Biochemist: The target is a type II toxin-antitoxin system toxin of the RelE/ParE family, and what catches my eye at its site is an exposed methionine on a helix, with arginines close by. The binder is an antibody Fv, numbered sequentially along each chain.
Target sequence: MIKSFADRRTSAMFQGKTPKGTPADLVARTQRKLVMIDQATQLDDLRVPPSNSLEALKGDRSSQHSIRVNDQWRICFVWQDGDAHDVEFCDYH
Starting heavy and light chains: VH: EVKLVESGGGLVKPGGSLKLSCAASGFTFRKSGYSWVRQTPEKRLEWVATIYPFSDFRYSLDSVKGRFTFFRDNARNTLYLQMSSLRSEDTAMYFCSRGNESYALDYWGQGTLVTVSS VL: DVLMTQTPLSLPVGLGDQASISCRSSQSLLYGDDTNLLEWYLQKPGQSPKLLIYKASNRASGVPDRFSGSGSGTDFTLKISRVEAEDLGVYYCFQYRDDLYTFGGGTKLEIK

A model of the two together, with the target as the first chain:
Amino acid sequence: MIKSFADRRTSAMFQGKTPKGTPADLVARTQRKLVMIDQATQLDDLRVPPSNSLEALKGDRSSQHSIRVNDQWRICFVWQDGDAHDVEFCDYH
Amino acid sequence: EVKLVESGGGLVKPGGSLKLSCAASGFTFRKSGYSWVRQTPEKRLEWVATIYPFSDFRYSLDSVKGRFTFFRDNARNTLYLQMSSLRSEDTAMYFCSRGNESYALDYWGQGTLVTVSS
Amino acid sequence: DVLMTQTPLSLPVGLGDQASISCRSSQSLLYGDDTNLLEWYLQKPGQSPKLLIYKASNRASGVPDRFSGSGSGTDFTLKISRVEAEDLGVYYCFQYRDDLYTFGGGTKLEIK
């Protein structure tokens, strides 16, 4: 379950709102990925489908994981005790 | 041994309903994603729907939305496709397939035939 | 939707010949560094499809090394270096980069 968001843009997309300047199909795809994170009960649930490309992040984000939305965008989050925290739609390559 | 076995196909009139089943064995059922893919009489393959490891999350082909419901029963290791308001263009061999972190569709069942005809 | 176009529709070959099948996508299938989300399947007569290649170029378990996949972005090729009778059937490409999965139209590999 998602317990917190890192920013308002990500929270808005989860609610089905379209942030200014964001293509509607990207928002729709991002919302579907956010719903996957919200419904996951184990981190490994997010290894499917292959397009999620679940990854443990490194460096300054070493406590985080990400799943991909497309070639450019990811959703980053902290996974703790079956829940996702600080969920963020970001350009992290 | 990985197995996926489809059943529930048959002959049905337009507007009718069918419930397809896919029984899975030989692997950890809960951890996989699953898809229904249909093959038309013209031999085209068409993705119908996918359900992910958490049974509440699924996608489907727009032309079947509102008519088909895809769901899973983790206790029985079984997937279901409830089809309603069937049309002649739904006539196909329906395959159940498994996916994981590397493969979208790595194992396919033998299929079950659905014929929608007057 | 991502449109997948296979050529040729039919490919007659002699046993032992090399075969080459083309698949083109209407959008790039690149997904991160050098990863292309494309699979190839073979459906032999009377059977269900079986996975041959994943991520454009990786052979699935048990697939002979005479099968190879290549390409990137929008252009992909499946090659069979020495066709055997068991290779006959219909080959499909498939994209899974987009949530709305799509298949190519198929290429029938058959004896001359």
């Amino acid at each position: 379950m998602i317990k917190s968001f890192a920013d308002r843009r990500t929270s808005a997309m989860f609610q089905g709102k379209t942030p200014k300047g964001t293509p509607a199909d990207l928002v729709a795809r991002t919302q579907r990925k956010l719903v996957m994170i919200d419904q996951a009960t184990q981190l490994d649930d997010l290894r499917v489908p292959p397009s999620n490309s679940l990854e443990a992040l490194k460096g300054d984000r070493s406590s985080q994981h990400s799943i991909r939305v497309n070639d450019q965008w990811r959703i980053c989050f902290v996974w703790q005790d079956g829940d996702a925290h600080d969920v963020e739609f970001c350009d992290y390559h | 041994e990985v197995k996926l076995v489809e059943s529930g196909g048959g002959l049905v009139k337009p507007g009718g309903s069918l419930k397809l089943s896919c029984a899975a064995s030989g692997f950890t059922f809960r951890k996989s994603g699953y898809s229904w893919v249909r093959q038309t009489p013209e031999k085209r393959l068409e993705w119908v729907a996918t359900i992910y490891p958490f049974s509440d999350f699924r996608y489907s082909l727009d032309s079947v939305k509102g008519r088909f419901t895809f769901f899973r029963d983790n206790a029985r290791n079984t997937l279901y496709l409830q089809m309603s308001s069937l049309r002649s263009e739904d006539t196909a061999m329906y395959f159940c397939s498994r996916g994981n972190e590397s493969y979208a569709l790595d194992y396919w069942g033998q299929g079950t035939l659905v014929t929608v005809s007057s | 939707d991502v449109l997948m176009t296979q050529t040729p529709l039919s490919l007659p070959v002699g046993l032992g010949d090399q075969a080459s099948i083309s698949c083109r996508s209407s959008q790039s299938l690149l997904y991160g560094d050098d990863t292309n989300l494309l699979e190839w399947y073979l459906q032999k007569p009377g059977q269900s499809p079986k996975l041959l290649i994943y991520k454009a170029s990786n052979r699935a378990s048990g697939v002979p090394d005479r099968f190879s996949g290549s390409g990137s972005g929008t252009d992909f090729t499946l090659k069979i270096s020495r066709v055997e009778a068991e290779d006959l059937g219909v080959y499909y490409c498939f994209q899974y980069r987009d949530d709305l999965y799509t298949f190519g139209g198929g290429t029938k590999l058959e004896i001359k």
That methionine is Met36. What holds it at the start?

Structural biologist: Three heavy-chain aromatics, Tyr52, Phe54 and Phe57, pack on it, along with Tyr59. Bear in mind that the structures are models, and that every verdict on binding here rests on computed interface scores, not on experiments.

Biochemist: Begin on the light-chain side, with leucine in place of Tyr31. The tyrosine side chain hydrogen-bonds to the target's Arg29 and to the backbone of Ser51, Arg68 and Val69, and packs on that strand too. What does the mutation do?

Structural biologist: It is expected to be a weaker binder, so the starting design remains the template. Leu31 keeps only packing on Arg68. Leucine cannot hydrogen-bond through its side chain, which probably accounts for some of the loss.

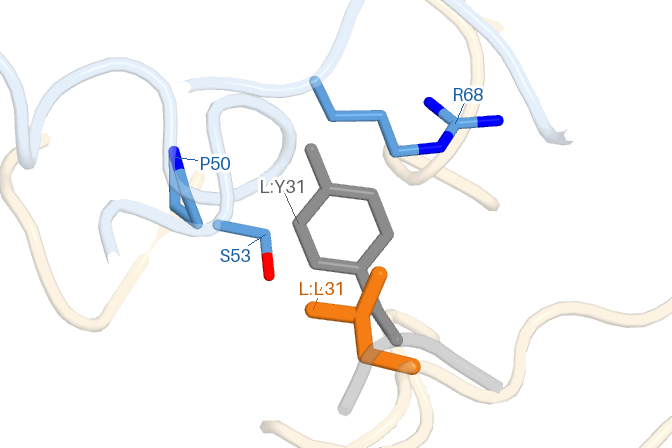
Light-chain leucine in place of Tyr31 (new side chain orange, old one gray, from the old binder laid onto the new pose), with the target's Pro50, Ser53 and Arg68 in blue. These views use one predicted model apiece and draw its polar contacts as dashes; the description keeps to bonds found in a majority of the models.

Biochemist: Now three mutations together: histidine in place of heavy-chain Tyr59, which packs on Arg32 and Met36; aspartate in place of heavy-chain Tyr103, which only grazes Pro50; and threonine in place of light-chain Gly32, whose backbone hydrogen-bonds to Asp71.

Structural biologist: This variant comes out behind in the prediction, and the template is unchanged. His59 packs on Met36 and Pro49 but leaves Arg32, while Asp103 and Thr32 hold nothing steadily. The whole pose shifts, so no single mutation can be blamed.

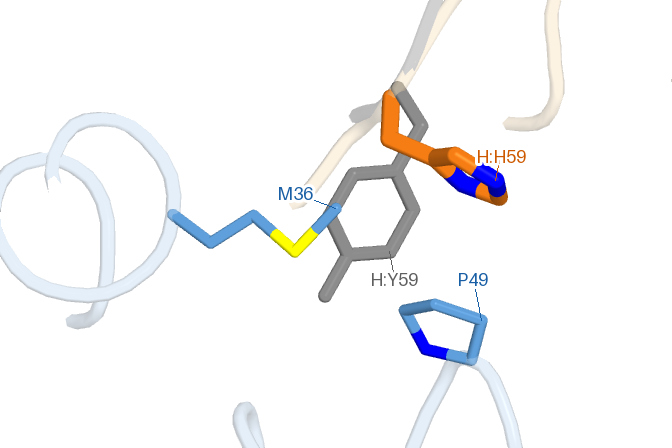
Heavy-chain histidine in place of Tyr59, with the old binder laid onto the new pose and the target's Met36 and Pro49 drawn.

Biochemist: Four at once: on the heavy chain, lysine in place of Arg30, which pairs with Asp45; tryptophan in place of Tyr52, which packs on Met36, Val48 and Pro49; and threonine in place of Phe57, which packs on Arg32, Val35 and Met36. On the light chain, isoleucine replaces Asp99, which forms salt bridges with Arg29 and Arg32.

Structural biologist: The modelled interaction gets much weaker, and the template stays. The model finds no placement it trusts, so new contacts cannot be read. Losing the negative charge of Asp99 beside two arginines may contribute, though the four changes cannot be separated.

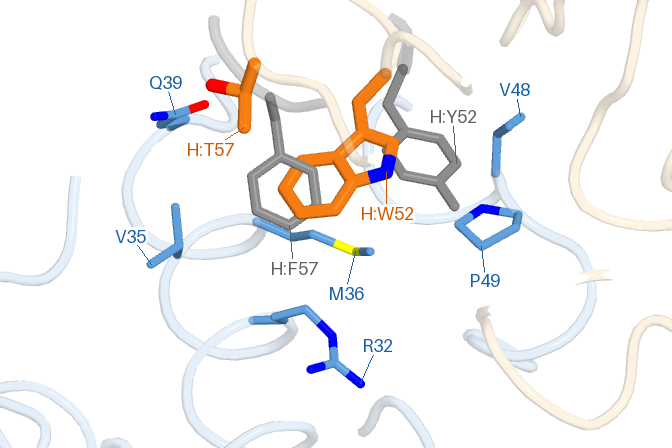
Heavy-chain tryptophan in place of Tyr52 and threonine in place of Phe57, laid onto the earlier design's pose, with the target's Arg32, Val35, Met36, Gln39, Val48 and Pro49.

Biochemist: What about valine in place of that same heavy-chain Phe57, serine in place of heavy-chain Glu101, which packs on and salt-bridges Arg47, and valine in place of light-chain Leu38, which touches nothing?

Structural biologist: This variant is more likely to bind, by the model, and becomes the template. Ser101 still packs on Arg47 without the salt bridge, and Val57 makes no steady contact in this model. The contacts do not explain the gain, and it belongs to the trio as a whole.

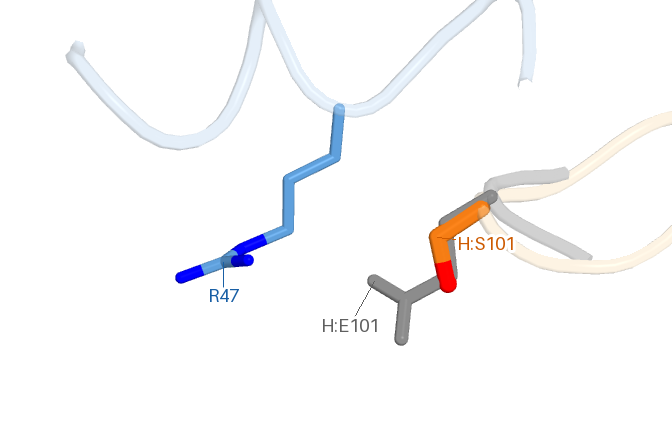
Heavy-chain serine in place of Glu101, with the target's Arg47.

Biochemist: On that new template, take lysine in place of heavy-chain Pro53, which packs on Asp45 and Val48; valine in place of heavy-chain Ser102, which grazes Pro50; and again leucine in place of light-chain Tyr31, still bonded to the backbone of Ser51, Arg68 and Val69.

Structural biologist: It falls far behind in the prediction, so the template holds. Lys53 does gain a salt bridge with Asp45, but Leu31 is left with Arg68 alone, Phe54 comes off Met36, and the pose shifts. One new charge pair evidently does not make up for the rest.

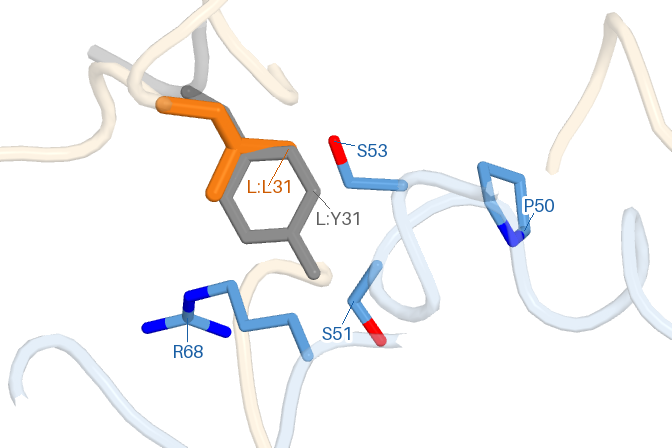
Light-chain leucine in place of Tyr31, with the old binder laid onto the new pose and the target's Pro50, Ser51, Ser53 and Arg68.

Biochemist: The same leucine in place of light-chain Tyr31 appears with three heavy-chain mutations: alanine in place of Gly33, which grazes Val48; phenylalanine in place of Tyr52, which packs on Met36, Val48 and Pro49; and aspartate in place of Asn100, which brushes Arg47, Val48 and Pro50.

Structural biologist: Here the modelled interaction gets stronger, and this variant is the new template. Phe52 keeps all three of tyrosine's packing partners, as expected for a ring on a greasy patch. The pose moves, and heavy-chain Asp56 now hydrogen-bonds to Gln39 through both backbone and side chain. Leu31 still has only Arg68, so the gain cannot be credited to it.

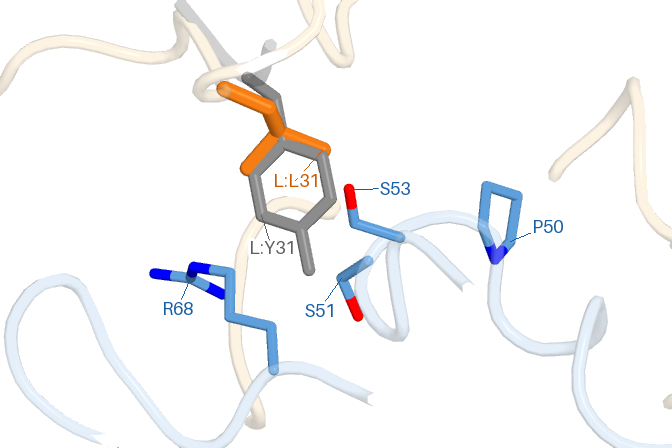
Light-chain leucine in place of Tyr31, with the old binder laid onto the new pose and the target's Pro50, Ser51, Ser53 and Arg68.

Biochemist: Next, aspartate in place of heavy-chain Ser55, which packs on Gln39; leucine in place of heavy-chain Val57, now packed on Arg32, Val35 and Met36; valine in place of light-chain Tyr96, which packs on Pro50; and histidine in place of light-chain Arg97, which salt-bridges Asp71 and bonds to Ser51 through its backbone.

Structural biologist: A much weaker binder is expected, and the template does not change. Asp55, Leu57 and Val96 have no steady contacts, and His97 merely brushes Arg68. So many contacts vanish together that the damage cannot be apportioned.

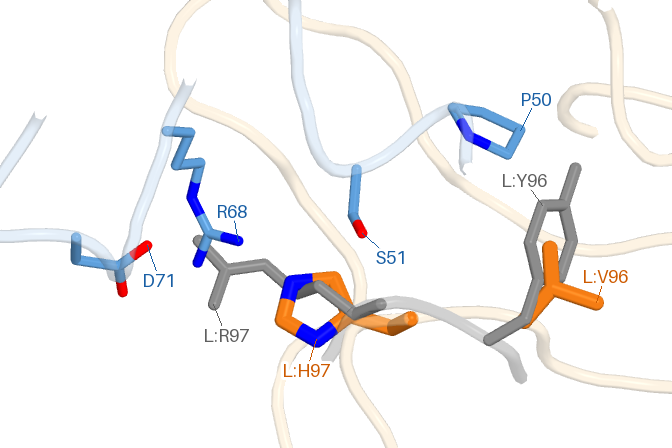
Light-chain histidine in place of Arg97 and valine in place of Tyr96, with the target's Pro50, Ser51, Arg68 and Asp71.

Biochemist: Does proline work in place of heavy-chain Phe52, the residue on Met36, Val48 and Pro49? It comes with methionine in place of heavy-chain Tyr59, which packs on Arg32, glutamate in place of light-chain Asp33, which grazes Ser53, and isoleucine in place of light-chain Leu37, which packs on Pro50 and Ser51.

Structural biologist: The variant is less likely to bind, by the model, so the template stands. Pro52 only skims its old partners, and the other three newcomers make no steady contact. Proline's smaller, ringless-by-comparison surface, lacking an aromatic face, probably covers the patch less well.

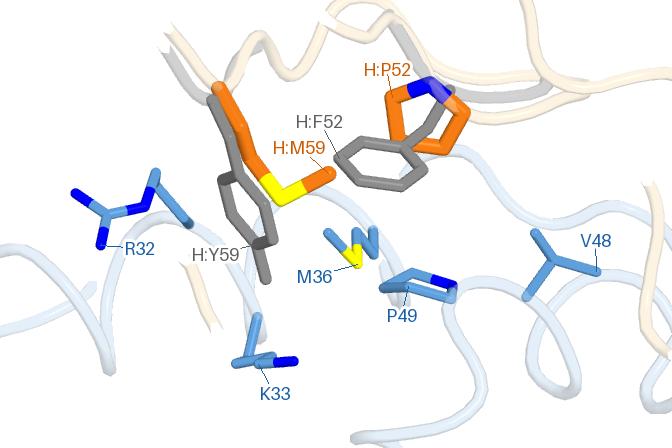
Heavy-chain proline in place of Phe52 and methionine in place of Tyr59, with the target's Arg32, Lys33, Met36, Val48 and Pro49.

Biochemist: A single mutation, then: asparagine in place of light-chain Leu31, which packs on Arg68.

Structural biologist: It comes out behind, as modelled, and is not adopted. Asn31 hydrogen-bonds to the backbone of Pro50, but light-chain Asp98 loses its salt bridge with Arg68. The polar side chain seems to gain less than the interface gives up.

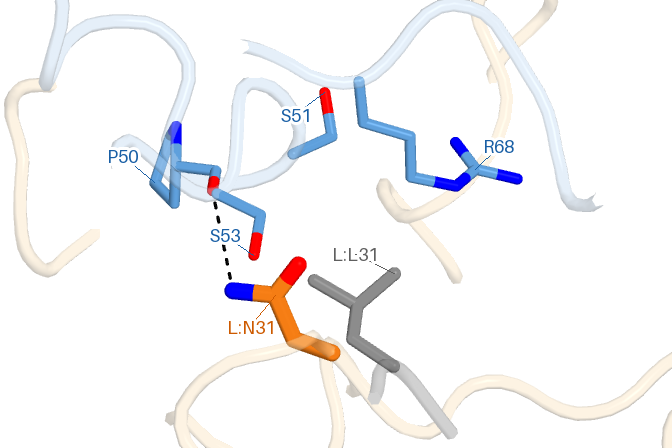
Light-chain asparagine in place of Leu31, with the target's Pro50, Ser51, Ser53 and Arg68.

Biochemist: Another single one: glutamine in place of heavy-chain Asp100, which only grazes Val48 and Pro50.

Structural biologist: A weaker binder is predicted, and the template is kept. Gln100 grazes the same two residues, but neighbouring Ser101 loses its packing on Arg47. Removing a negative charge near an arginine-rich surface is a plausible reason.

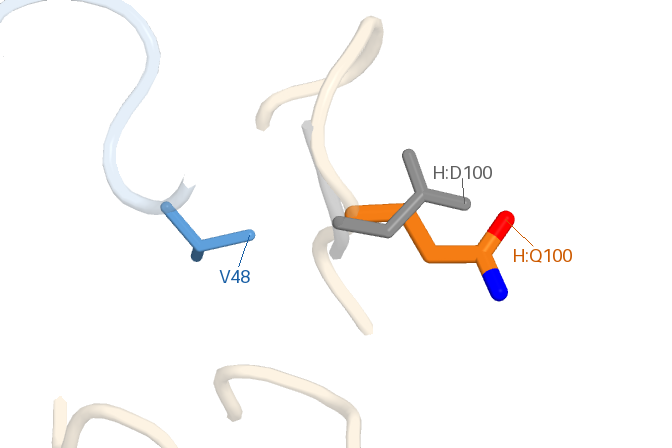
Heavy-chain glutamine in place of Asp100, with the target's Val48.

Biochemist: Combine threonine in place of heavy-chain Ser55, on Gln39; valine in place of heavy-chain Arg58, which grazes Arg32; leucine in place of heavy-chain Asp100; and serine in place of light-chain Asp99, the partner of Arg29 and Arg32.

Structural biologist: The prediction drops a long way, leaving the template as it was. Thr55 packs on both Met36 and Gln39, yet Ser99 only skims the arginines and Leu100 touches nothing steadily. Two negative charges are gone, which likely hurts here, although the set cannot be untangled.

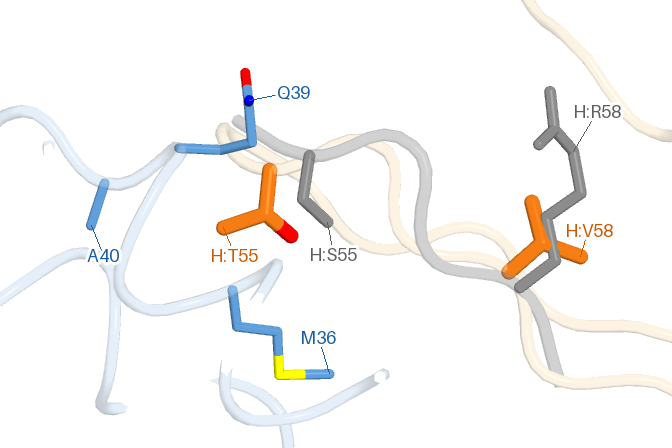
Heavy-chain threonine in place of Ser55 and valine in place of Arg58, with the target's Met36, Gln39 and Ala40.

Biochemist: How much do heavy-chain Asp56's hydrogen bonds to Gln39 matter? Put glycine in its place.

Structural biologist: Predicted binding is essentially unchanged, so the template is retained. Gly56 makes no steady contact, and Tyr59 also lets go of Arg32. By the model, those hydrogen bonds add little net strength.

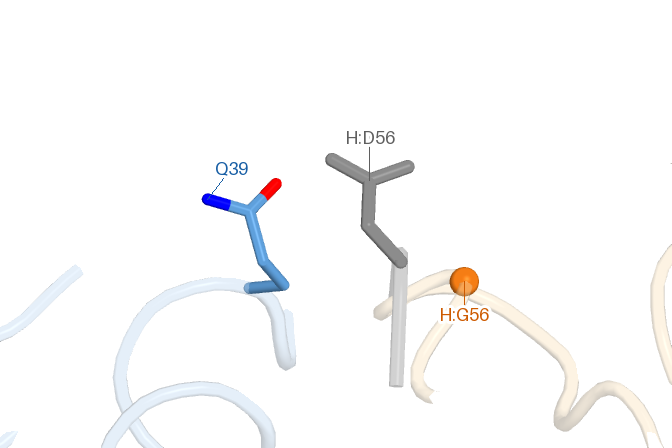
Heavy-chain glycine in place of Asp56, with the target's Gln39.

Biochemist: Then glutamate in place of heavy-chain Phe54, which packs on Asp45, with tyrosine in place of heavy-chain Asp100 and aspartate in place of light-chain Tyr101, which grazes Pro49.

Structural biologist: This one is far less likely to bind, by the model, and the template survives. No reliable pose emerges, so there are no contacts to compare. Glutamate facing Asp45 would set like charges against each other, one possible cause among three.

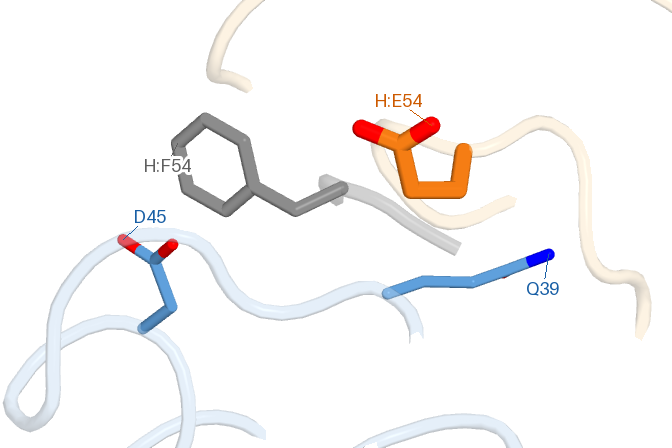
Heavy-chain glutamate in place of Phe54, laid onto the earlier design's pose, with the target's Gln39 and Asp45.

Biochemist: Four more: on the heavy chain, asparagine in place of Tyr59, on Arg32, and threonine in place of Ser101, on Arg47; on the light chain, proline in place of Leu31, on Arg68, and tyrosine in place of Asp98, which salt-bridges Arg29 and Arg68.

Structural biologist: The modelled interaction becomes much weaker, and the template carries on. Thr101 and Pro31 still pack on their arginines, but Asn59 barely meets Arg32, and Tyr98 trades both salt bridges for a hydrogen bond to Asp71. Losing that acid is a likely factor, not a proven one.

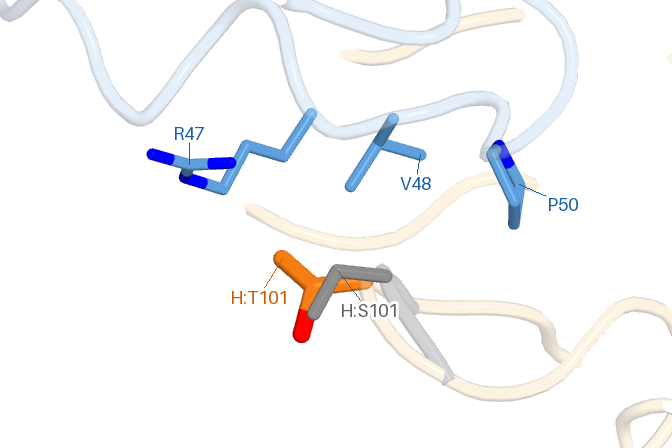
Heavy-chain threonine in place of Ser101, with the target's Arg47, Val48 and Pro50.

Biochemist: Leucine alone in place of heavy-chain Ser55, which packs on Gln39?

Structural biologist: On its own it is expected to be a far weaker binder, so the template stays put. Leu55 has no steady contact, Asp56 loses its bonds to Gln39, and Val57 leaves Arg32, even as Phe54 gains Met36, Gln39 and Ala40. The bulkier side chain probably does not fit where serine does.

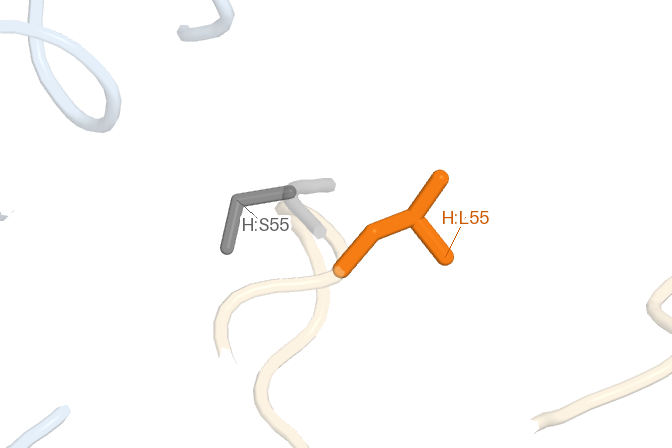
Heavy-chain leucine in place of Ser55, with the old binder laid onto the new pose and no target residue close enough to be drawn.

Biochemist: Arginine in place of heavy-chain Phe52, on Met36, Val48 and Pro49, comes with glycine in place of heavy-chain Asp100, tryptophan in place of light-chain Tyr96, on Pro50, and serine in place of light-chain Tyr101, which grazes Pro49.

Structural biologist: It lands far behind in the prediction, with no change of template. The model cannot place the complex with confidence. A positive charge on a hydrophobic patch near other arginines is a reasonable suspect, but it has three companions.

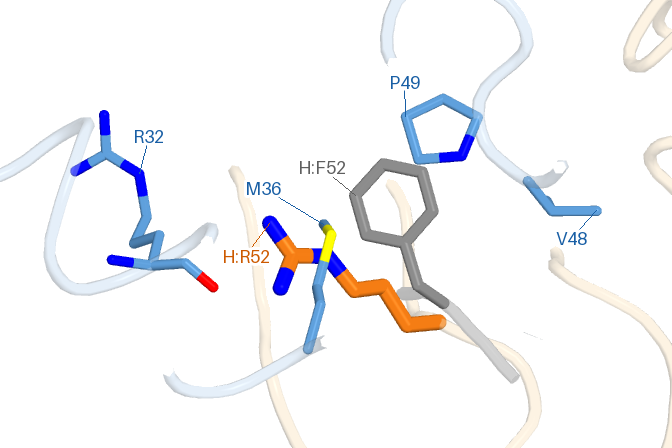
Heavy-chain arginine in place of Phe52, laid onto the earlier design's pose, with the target's Arg32, Met36, Val48 and Pro49.

Biochemist: And leucine in place of heavy-chain Phe54, on Asp45, threonine in place of heavy-chain Ser55, on Gln39, phenylalanine in place of heavy-chain Asp100, and arginine in place of light-chain Tyr96, on Pro50?

Structural biologist: Much weaker again, as computed, and the template is untouched. With no dependable pose, the contacts say nothing about why. Swapping Asp100's negative charge for a neutral ring may play a part.

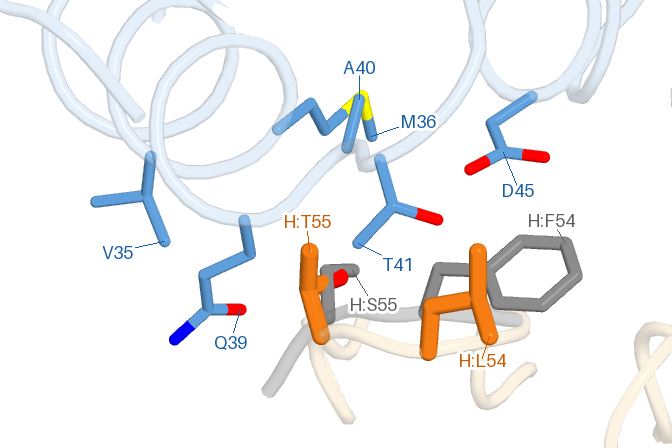
Heavy-chain leucine in place of Phe54 and threonine in place of Ser55, laid onto the earlier design's pose, with the target's Val35, Met36, Gln39, Ala40, Thr41 and Asp45.

Biochemist: Back to light-chain Leu31, packed on Arg68. What does valine do there, alone?

Structural biologist: It comes out ahead in the prediction and replaces the template. Val31 packs on Ser53 as well as Arg68, and light-chain Arg97 now packs on Arg68 while giving up its salt bridge with Asp71. A compact hydrophobic side chain seems to suit this spot.

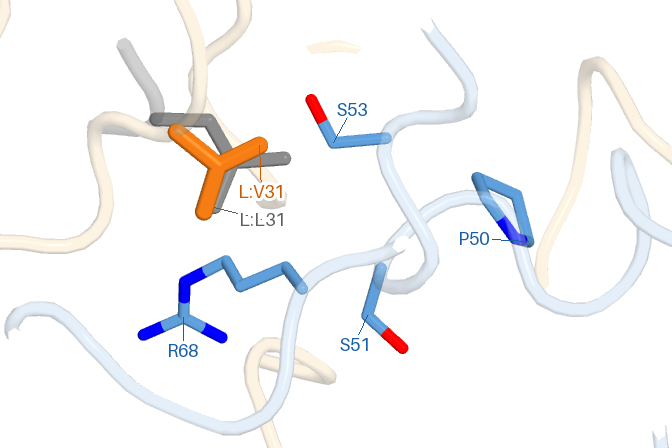
Light-chain valine in place of Leu31, with the target's Pro50, Ser51, Ser53 and Arg68.

Biochemist: So which design is best overall?

Structural biologist: This last one, predicted to bind far more strongly than the start.
Final heavy and light chains: VH: EVKLVESGGGLVKPGGSLKLSCAASGFTFRKSAYSWVRQTPEKRLEWVATIFPFSDVRYSLDSVKGRFTFFRDNARNTLYLQMSSLRSEDTAMYFCSRGDSSYALDYWGQGTLVTVSS VL: DVLMTQTPLSLPVGLGDQASISCRSSQSLLVGDDTNLVEWYLQKPGQSPKLLIYKASNRASGVPDRFSGSGSGTDFTLKISRVEAEDLGVYYCFQYRDDLYTFGGGTKLEIK

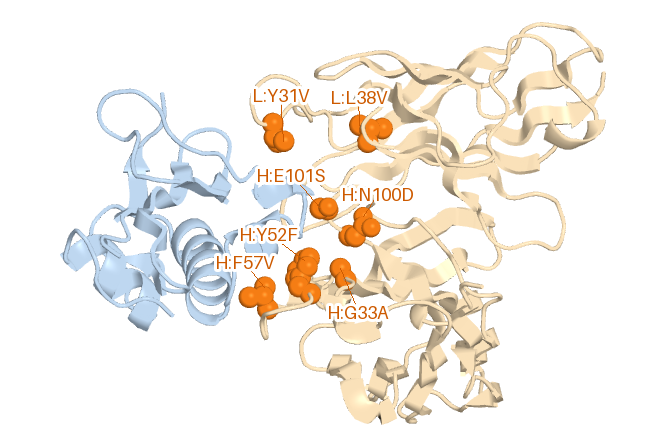
The whole final complex, target pale blue and binder pale orange, with the side chains that differ from the start as orange spheres.

Biochemist: What, then, does this target want from a binder?

Structural biologist: The predictions favor a hydrophobic heavy-chain patch over Met36, Val48 and Pro49. An aromatic at position 52 serves it, with phenylalanine in the best design; proline, arginine and tryptophan there all appear in weaker sets. Position 57 does well with valine, and Phe54 is worth keeping, though its replacements were only tested in company. Position 55 wants to stay small: leucine alone is predicted to be very costly.

Biochemist: And around the arginines?

Structural biologist: Keep acids there. Heavy-chain Asp100 is favored over glutamine in a direct comparison. Light-chain Asp98 and Asp99 face Arg29, Arg32 and Arg68, and variants that lose either do much worse, though never as single changes. An acid is not needed everywhere: serine at heavy-chain 101 sits in the best design, and Asp56 looks dispensable. At light-chain 31, valine is favored over leucine, and leucine over asparagine; tyrosine beats leucine in the starting design, so that preference may depend on context. Light-chain Tyr96 and Leu37 cover Pro50 and are sensible to keep, on grouped evidence. Above all, avoid bulk at heavy-chain 55, and be wary of putting charge on the hydrophobic patch or removing acids that face the arginines.